Engineer: The target is a bacterial acylphosphatase: MTRALVFVRGRVQGVGFRWWTRARALELGLVGHARNMADGRVEVLAQGSPEAVQALVDLLREDPSTRSRPGRVDSVVVQHHAPREGLDGFLER

The starting minibinder is: SYLDLNSKILKELLGGAIDDDGNILLYDYDEDRSYIFDGKNLIDSDGNRVPYTRSDVVKLFREILENNYGLYDLSDDEIYEILMVAAQ

Structure prediction before any mutation:
Amino acid sequence: MTRALVFVRGRVQGVGFRWWTRARALELGLVGHARNMADGRVEVLAQGSPEAVQALVDLLREDPSTRSRPGRVDSVVVQHHAPREGLDGFLER
Amino acid sequence: SYLDLNSKILKELLGGAIDDDGNILLYDYDEDRSYIFDGKNLIDSDGNRVPYTRSDVVKLFREILENNYGLYDLSDDEIYEILMVAAQ
Repeated sequence: MTRALVFVRGRVQGVGFRWWTRARALELGLVGHARNMADGRVEVLAQGSPEAVQALVDLLREDPSTRSRPGRVDSVVVQHHAPREGLDGFLER
Repeated sequence: SYLDLNSKILKELLGGAIDDDGNILLYDYDEDRSYIFDGKNLIDSDGNRVPYTRSDVVKLFREILENNYGLYDLSDDEIYEILMVAAQ
């Protein structure tokens, strides 16, 4: 099990990006969230198998998107963090 | 050690902790909350400047250094020095 915190910059707020990210995360069996930040970034926290976490990161980074990702992704910063027990679901926040 | 690298090389090695603006992206595991650190201010995800101690930011940055760069066994002083160089 691994945990990634992903910061996405671009035209990613108000365009359905968090909804899209949640949909992809649920298909991958990930728990976590996609949250708007006041500076216009979206924070994506994803926990699950290393393969599923990497698959979500790849979907956020790929250009062009193969999965109809809304908006425009300009940069992606990925940090790894220790996994946490007791998380459930994937939320838009 | 990596503490002897000049600030430019250090920032390149720590790219996963630094955004495109040169700010440090920090995460509080216990609160499940991220912050932006610009070297002086700690800004929460709602855009509010929050009070903090040096110990607060050292704790958060230590976890990043350990989990992303394998940098264990650093003193609080060493971690703070890296943080302040990276946030320039």

Analyst: All structures and binding effects discussed here are inferred by computation, not measured.

Engineer: The binder's Ile36, in its second strand, rests against target Met37. What does Ile36His do to binding?

Analyst: It is predicted to weaken binding. Histidine loses the Met37 contact and only grazes target Asp39 and Arg41. A polar ring is probably a poorer partner for methionine than isoleucine is.

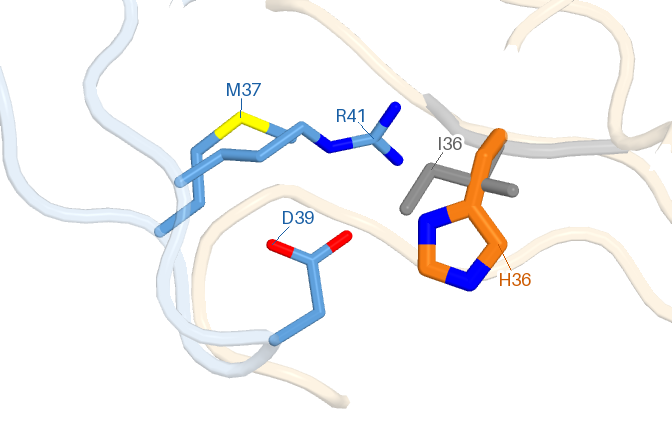
Ile36His beside target Met37, Asp39 and Arg41, with the old side chain gray, the new one orange and target residues blue. Here and below, any dashes link polar atoms that lie close in one sampled model; only those that persist from model to model count as bonds in the text.

Engineer: Binder loop residue Ser45 shares a backbone-to-backbone hydrogen bond with target Ala38. Does Ser45Ala leave affinity intact?

Analyst: Yes, predicted affinity is intact. The backbone bond needs no hydroxyl and survives, while added contact with target Met37 brings no clear gain. Serine stays.

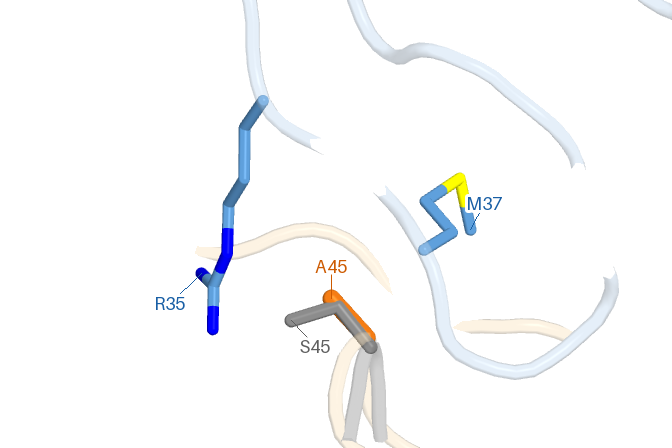
Ser45Ala with target Arg35 and Met37.

Engineer: Arg54, in the binder's second helix, has no lasting contact with the target. Is the Arg54Glu variant worse at binding than the working design?

Analyst: No, they are predicted to be comparable. Glutamate makes no stable contact either, which likely explains why reversing the charge matters little. It is not adopted.

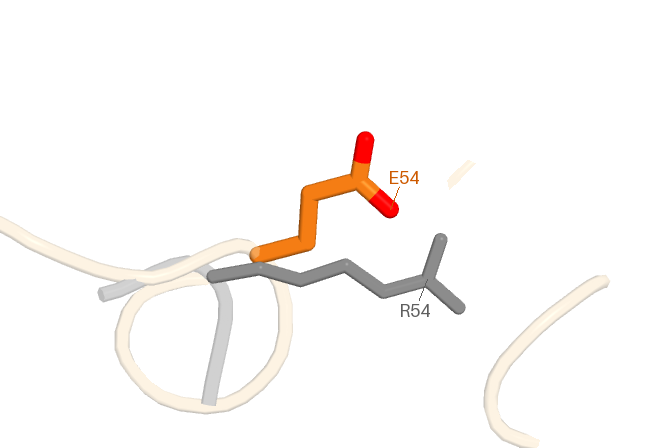
Arg54Glu, with no target residue near enough to draw.

Engineer: Leu25, in the binder's first strand, lies against target Phe7 and Val77, and its backbone hydrogen-bonds to Gln79. Would you expect Leu25Asp to help engagement?

Analyst: No, modelled engagement seems unaffected, so leucine stays. Aspartate keeps the Phe7 and Gln79 contacts, loses Val77 and forms a salt bridge with target Arg41. Nearby, binder Asp20 replaces Asp19 and Asp21 in pairing with target Arg9, and Asp19 sits near the like-charged target Asp39. Gains and losses may cancel.

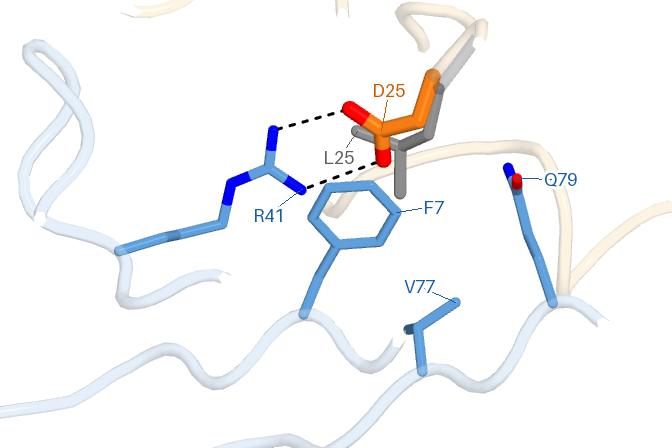
Leu25Asp with target Phe7, Arg41, Val77 and Gln79.

Engineer: Binder loop residue Tyr29 lies along target Ala82, Pro83 and Arg84, hydrogen-bonding with the latter two. What happens to affinity with Tyr29Glu?

Analyst: Predicted affinity rises, and Glu29 enters the working design. It still touches Arg84 and forms salt bridges with target Arg3 and Arg84, while the backbone of binder Asp32 gains a bond to target Arg35. This basic patch seems to suit a flexible polar side chain better than an aromatic ring.

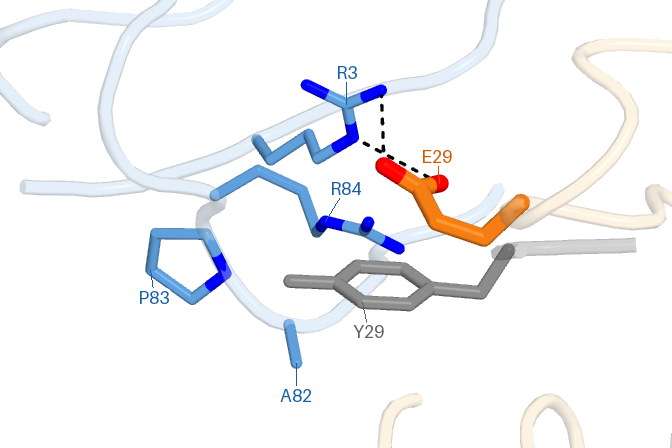
Tyr29Glu with target Arg3, Ala82, Pro83 and Arg84.

Engineer: Tyr27, in the binder's first strand, now sits against target Leu5 and His81. Is Tyr27Gly expected to increase affinity?

Analyst: No, a large decrease is expected. Glycine only skims target Leu5, Gln79 and His81, and new contacts from binder Glu29 to His81 do not compensate. Removing the ring probably leaves a gap, and glycine may also loosen the strand.

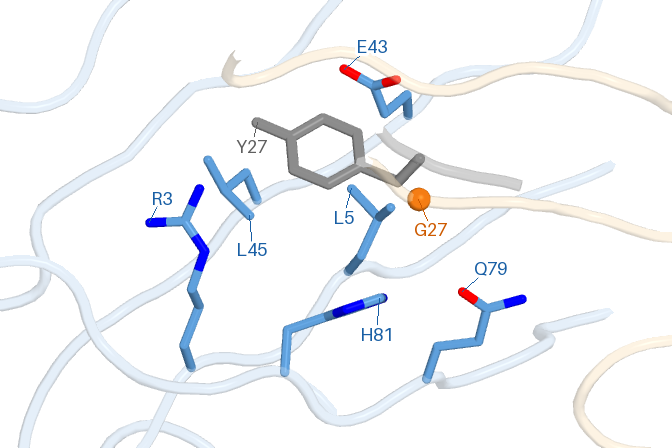
Tyr27Gly with target Leu5, Leu45, Gln79 and His81.

Engineer: Binder Leu25 still touches target Phe7, Val77 and Gln79. What does Leu25Phe do to binding?

Analyst: It weakens predicted binding. Phenylalanine keeps those contacts and also reaches target Arg41, so the contacts do not explain the loss. Since the smaller aspartate is tolerated, the ring may be too bulky.

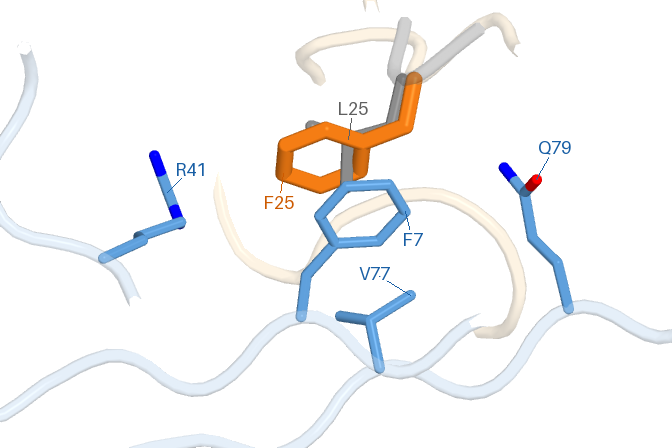
Leu25Phe with target Phe7, Arg41, Val77 and Gln79.

Engineer: Asp32, in the binder's second strand, forms salt bridges with target Arg35 and Arg93, plus a backbone bond to Arg35. Does Asp32Glu leave affinity unchanged?

Analyst: No, predicted affinity actually increases, and Glu32 is carried forward. It keeps the backbone bond and the Arg93 bridge but loses the Arg35 bridge. Elsewhere, binder Asp19 settles against target Arg41, and binder Tyr27 leaves target His81. The longer side chain may fit more comfortably, but the contacts offer no clear explanation.

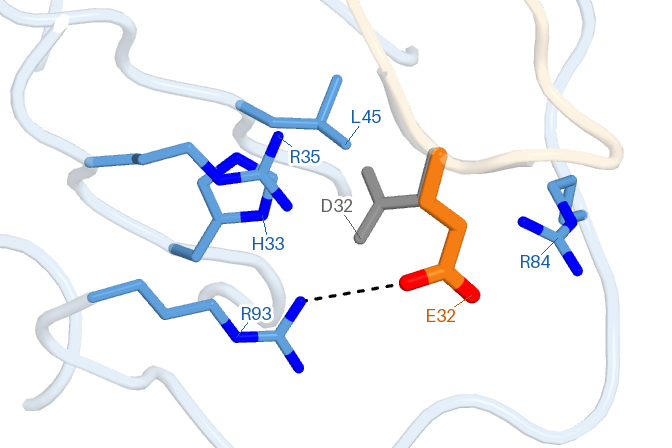
Asp32Glu with target His33, Arg35 and Arg93.

Engineer: That leaves binder Tyr27 resting on target Leu5. Is the Tyr27Gln variant worse at binding than the working design?

Analyst: Yes, it is predicted to be far worse. Glutamine touches target Leu5 and His81, but binder Glu29 loses its bridge to target Arg3. Merely reaching these neighbours seems insufficient, and the broad aromatic ring may be what matters.

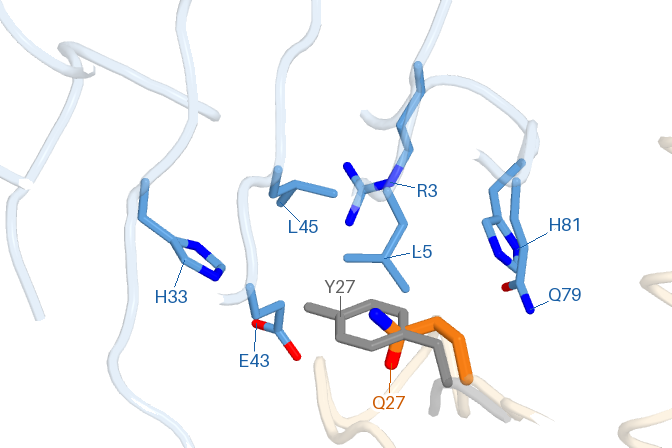
Tyr27Gln with target Arg3, Leu5, Leu45 and His81.

Engineer: Binder Tyr27, Ile36 and second-helix Asn67 touch target Leu5, Met37 and His81, respectively. Would you expect Tyr27Leu + Ile36Met + Asn67Gln to help engagement?

Analyst: No, it is expected to hinder engagement greatly. Each position keeps its partner, with Leu27 adding target His81 and Gln67 adding target Ala82, although binder Asp19 loses its bridge to target Arg9. Loss of the tyrosine ring would fit the other position 27 results, but no single substitution can be blamed.

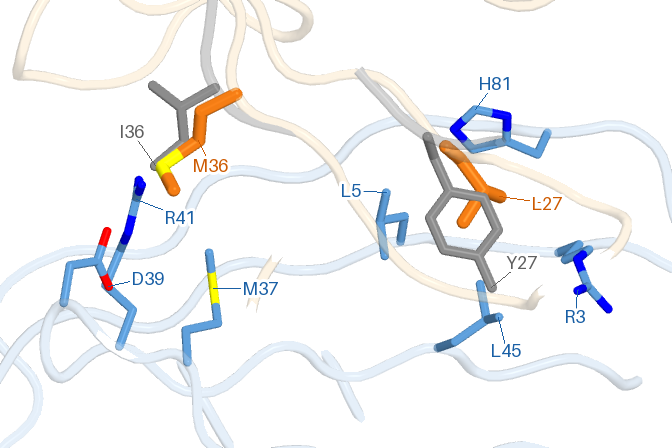
Tyr27Leu + Ile36Met with target Leu5, Met37 and His81.

Engineer: Binder Glu29 pairs with target Arg3 and Arg84, and Glu32 with target Arg93. Ile64, in the binder's second helix, leans on target Gln79. What happens to affinity with Glu29Asp + Glu32Asp + Ile64Val?

Analyst: Computed affinity falls. Both aspartates keep the salt bridges, while valine only brushes target Gln79 and His81. Undoing the favorable Asp32Glu plausibly contributes, as may looser packing at position 64, but the effects are not separated here.

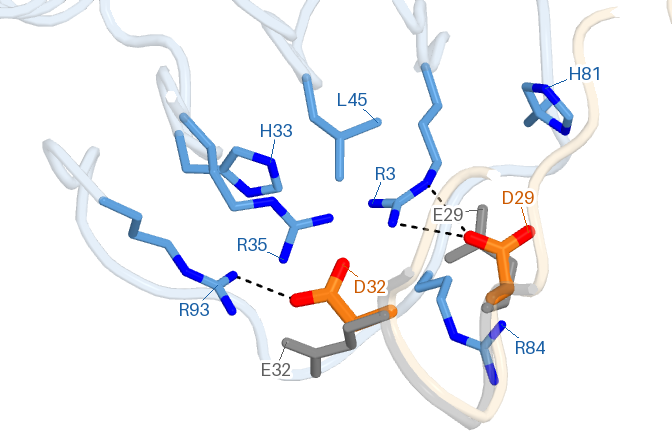
Glu29Asp + Glu32Asp with target Arg3, Arg35, Arg84 and Arg93.

Engineer: Binder Ile64 therefore remains against target Gln79. Is Ile64His expected to increase affinity?

Analyst: No, a decrease is expected. Histidine still touches Gln79, but binder Asn68 no longer does. The polar ring may disturb how this helix sits on the target's strand.

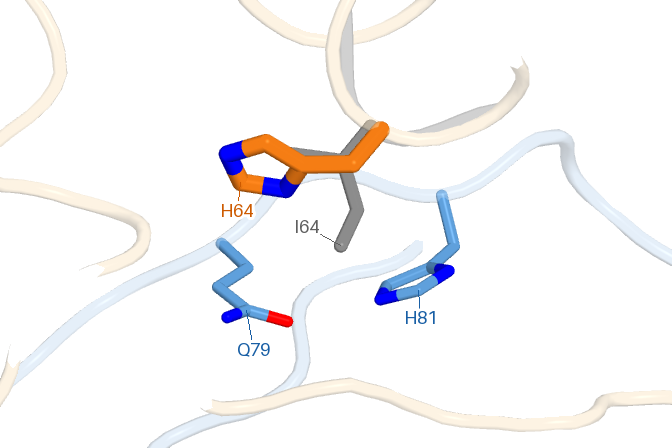
Ile64His with target Gln79 and His81.

Engineer: Binder loop residue Ala17 just grazes target Gln79, while Ile36 and Ile64 rest on target Met37 and Gln79. What does Ala17Gln + Ile36Tyr + Ile64Arg do to binding?

Analyst: It sharply weakens predicted binding. Gln17 hydrogen-bonds to Gln79, Tyr36 stays on Met37, and Arg64 shifts to bond with target His81. Binder Asn68 again loses Gln79. Replacing either isoleucine could be costly, as it is with histidine, but this variant cannot apportion the loss.

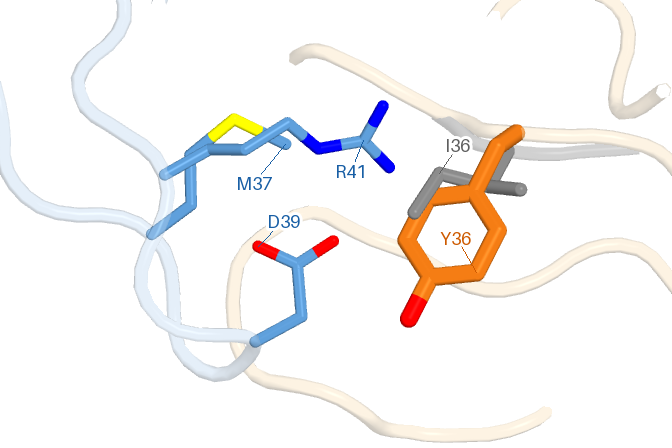
Ile36Tyr with target Met37, Asp39 and Arg41.

Engineer: Glu12, in the binder's first helix, has no stable target contact. Binder loop residues Gly16 and Ser45 make backbone bonds to target Gln79 and Ala38, respectively. Does Glu12Arg + Gly16Ser + Ser45His leave affinity unchanged?

Analyst: No, predicted affinity increases, and all three join the working design. Both backbone bonds persist. Ser16 adds a hydrogen bond to the backbone of target Val78, His45 lies against target Arg35 and Met37, and binder Tyr27 regains target His81. Arg12 finds no lasting partner. The new loop contacts are a plausible cause, though none is isolated.

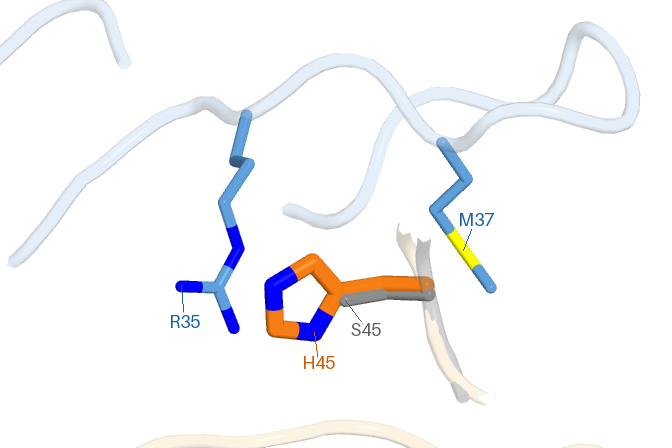
Ser45His with target Arg35 and Met37.

Engineer: Binder Glu29 and Glu32 still pair with target Arg3, Arg84 and Arg93, and binder loop residue Asp46 lightly touches target Ala38. Is Glu29Gln + Glu32Ala + Asp46Glu worse at binding than the working design?

Analyst: No, they are comparable in the predictions, so the working design stands. Those salt bridges vanish, but Gln29 hydrogen-bonds to target Arg3 and the Ala82 backbone, and binder Glu63 gains bonds to target His81 and Ala82. Ala32 keeps the backbone bond to target Arg35, and Glu46 still only skims Ala38. Hydrogen bonds may offset the lost bridges, suggesting these charges are not essential.

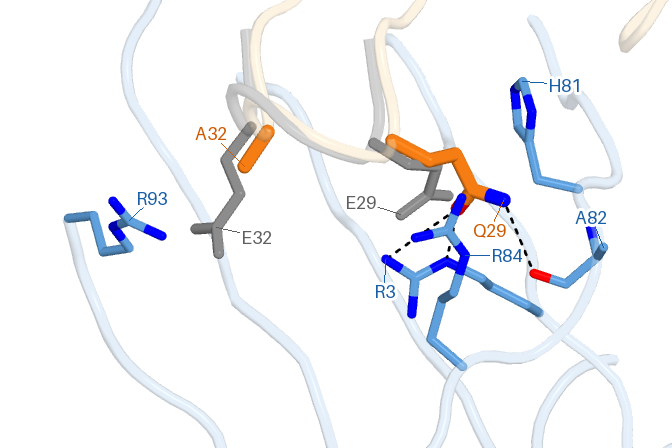
Glu29Gln + Glu32Ala with target Arg3, His81, Ala82, Arg84 and Arg93.

Engineer: Binder loop residue Asp20 hydrogen-bonds to target Ser75. Would you expect Asp20Glu to help engagement?

Analyst: No, modelled engagement seems unaffected, and aspartate stays. Glutamate trades the Ser75 bond for packing and a salt bridge with target Arg9. Binder Asp19 and Asp21 already pair with that arginine, so another acid may add little.

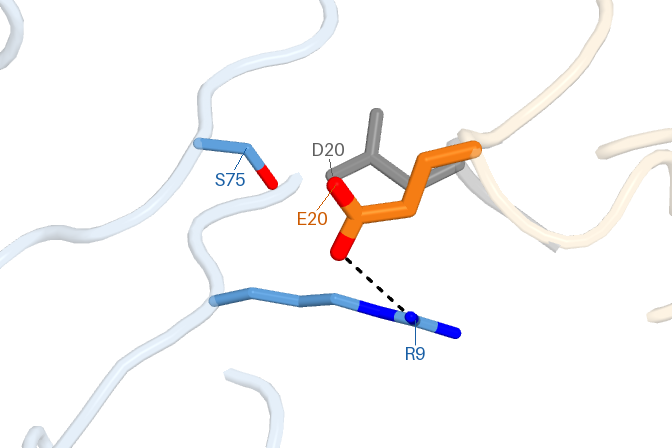
Asp20Glu with target Arg9 and Ser75.

Engineer: Which design comes out best overall?

Analyst: The one carrying Glu12Arg + Gly16Ser + Tyr29Glu + Asp32Glu + Ser45His. It is predicted to bind far better than the starting design, with a confidently modelled interface.

Its sequence is: SYLDLNSKILKRLLGSAIDDDGNILLYDEDEERSYIFDGKNLIDHDGNRVPYTRSDVVKLFREILENNYGLYDLSDDEIYEILMVAAQ

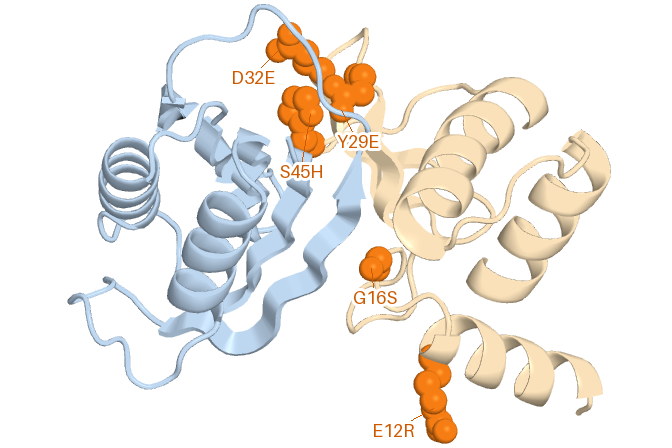
The final complex, with the target pale blue, the binder pale orange and side chains that differ from the start as orange spheres.

Engineer: What does this target want from a binder?

Analyst: The predictions favor nonpolar packing on the target's strands, surrounded by polar contacts. The clearest preference is tyrosine at binder position 27, over target Leu5, Leu45 and His81. Isoleucine is favored at positions 36 and 64, against target Met37 and Gln79. Position 25, on target Phe7, accepts leucine or aspartate.

Around that core, binder acids meet target arginines: Asp19 and Asp21 at Arg9, Asp19 also at Arg41, Glu29 at Arg3 and Arg84, and Glu32 at Arg93. Glutamate is favored over the starting residues at 29 and 32, although one combination that neutralizes both holds level. Binder Ser16 and His45 add contacts beside existing backbone bonds and are favored as a set with Arg12.

The predictions argue against replacing the binder's Tyr27, putting phenylalanine at 25, or putting histidine at 36 or 64. They also caution against pursuing extra contacts at the expense of that core packing, since several variants gain contacts yet lose predicted affinity.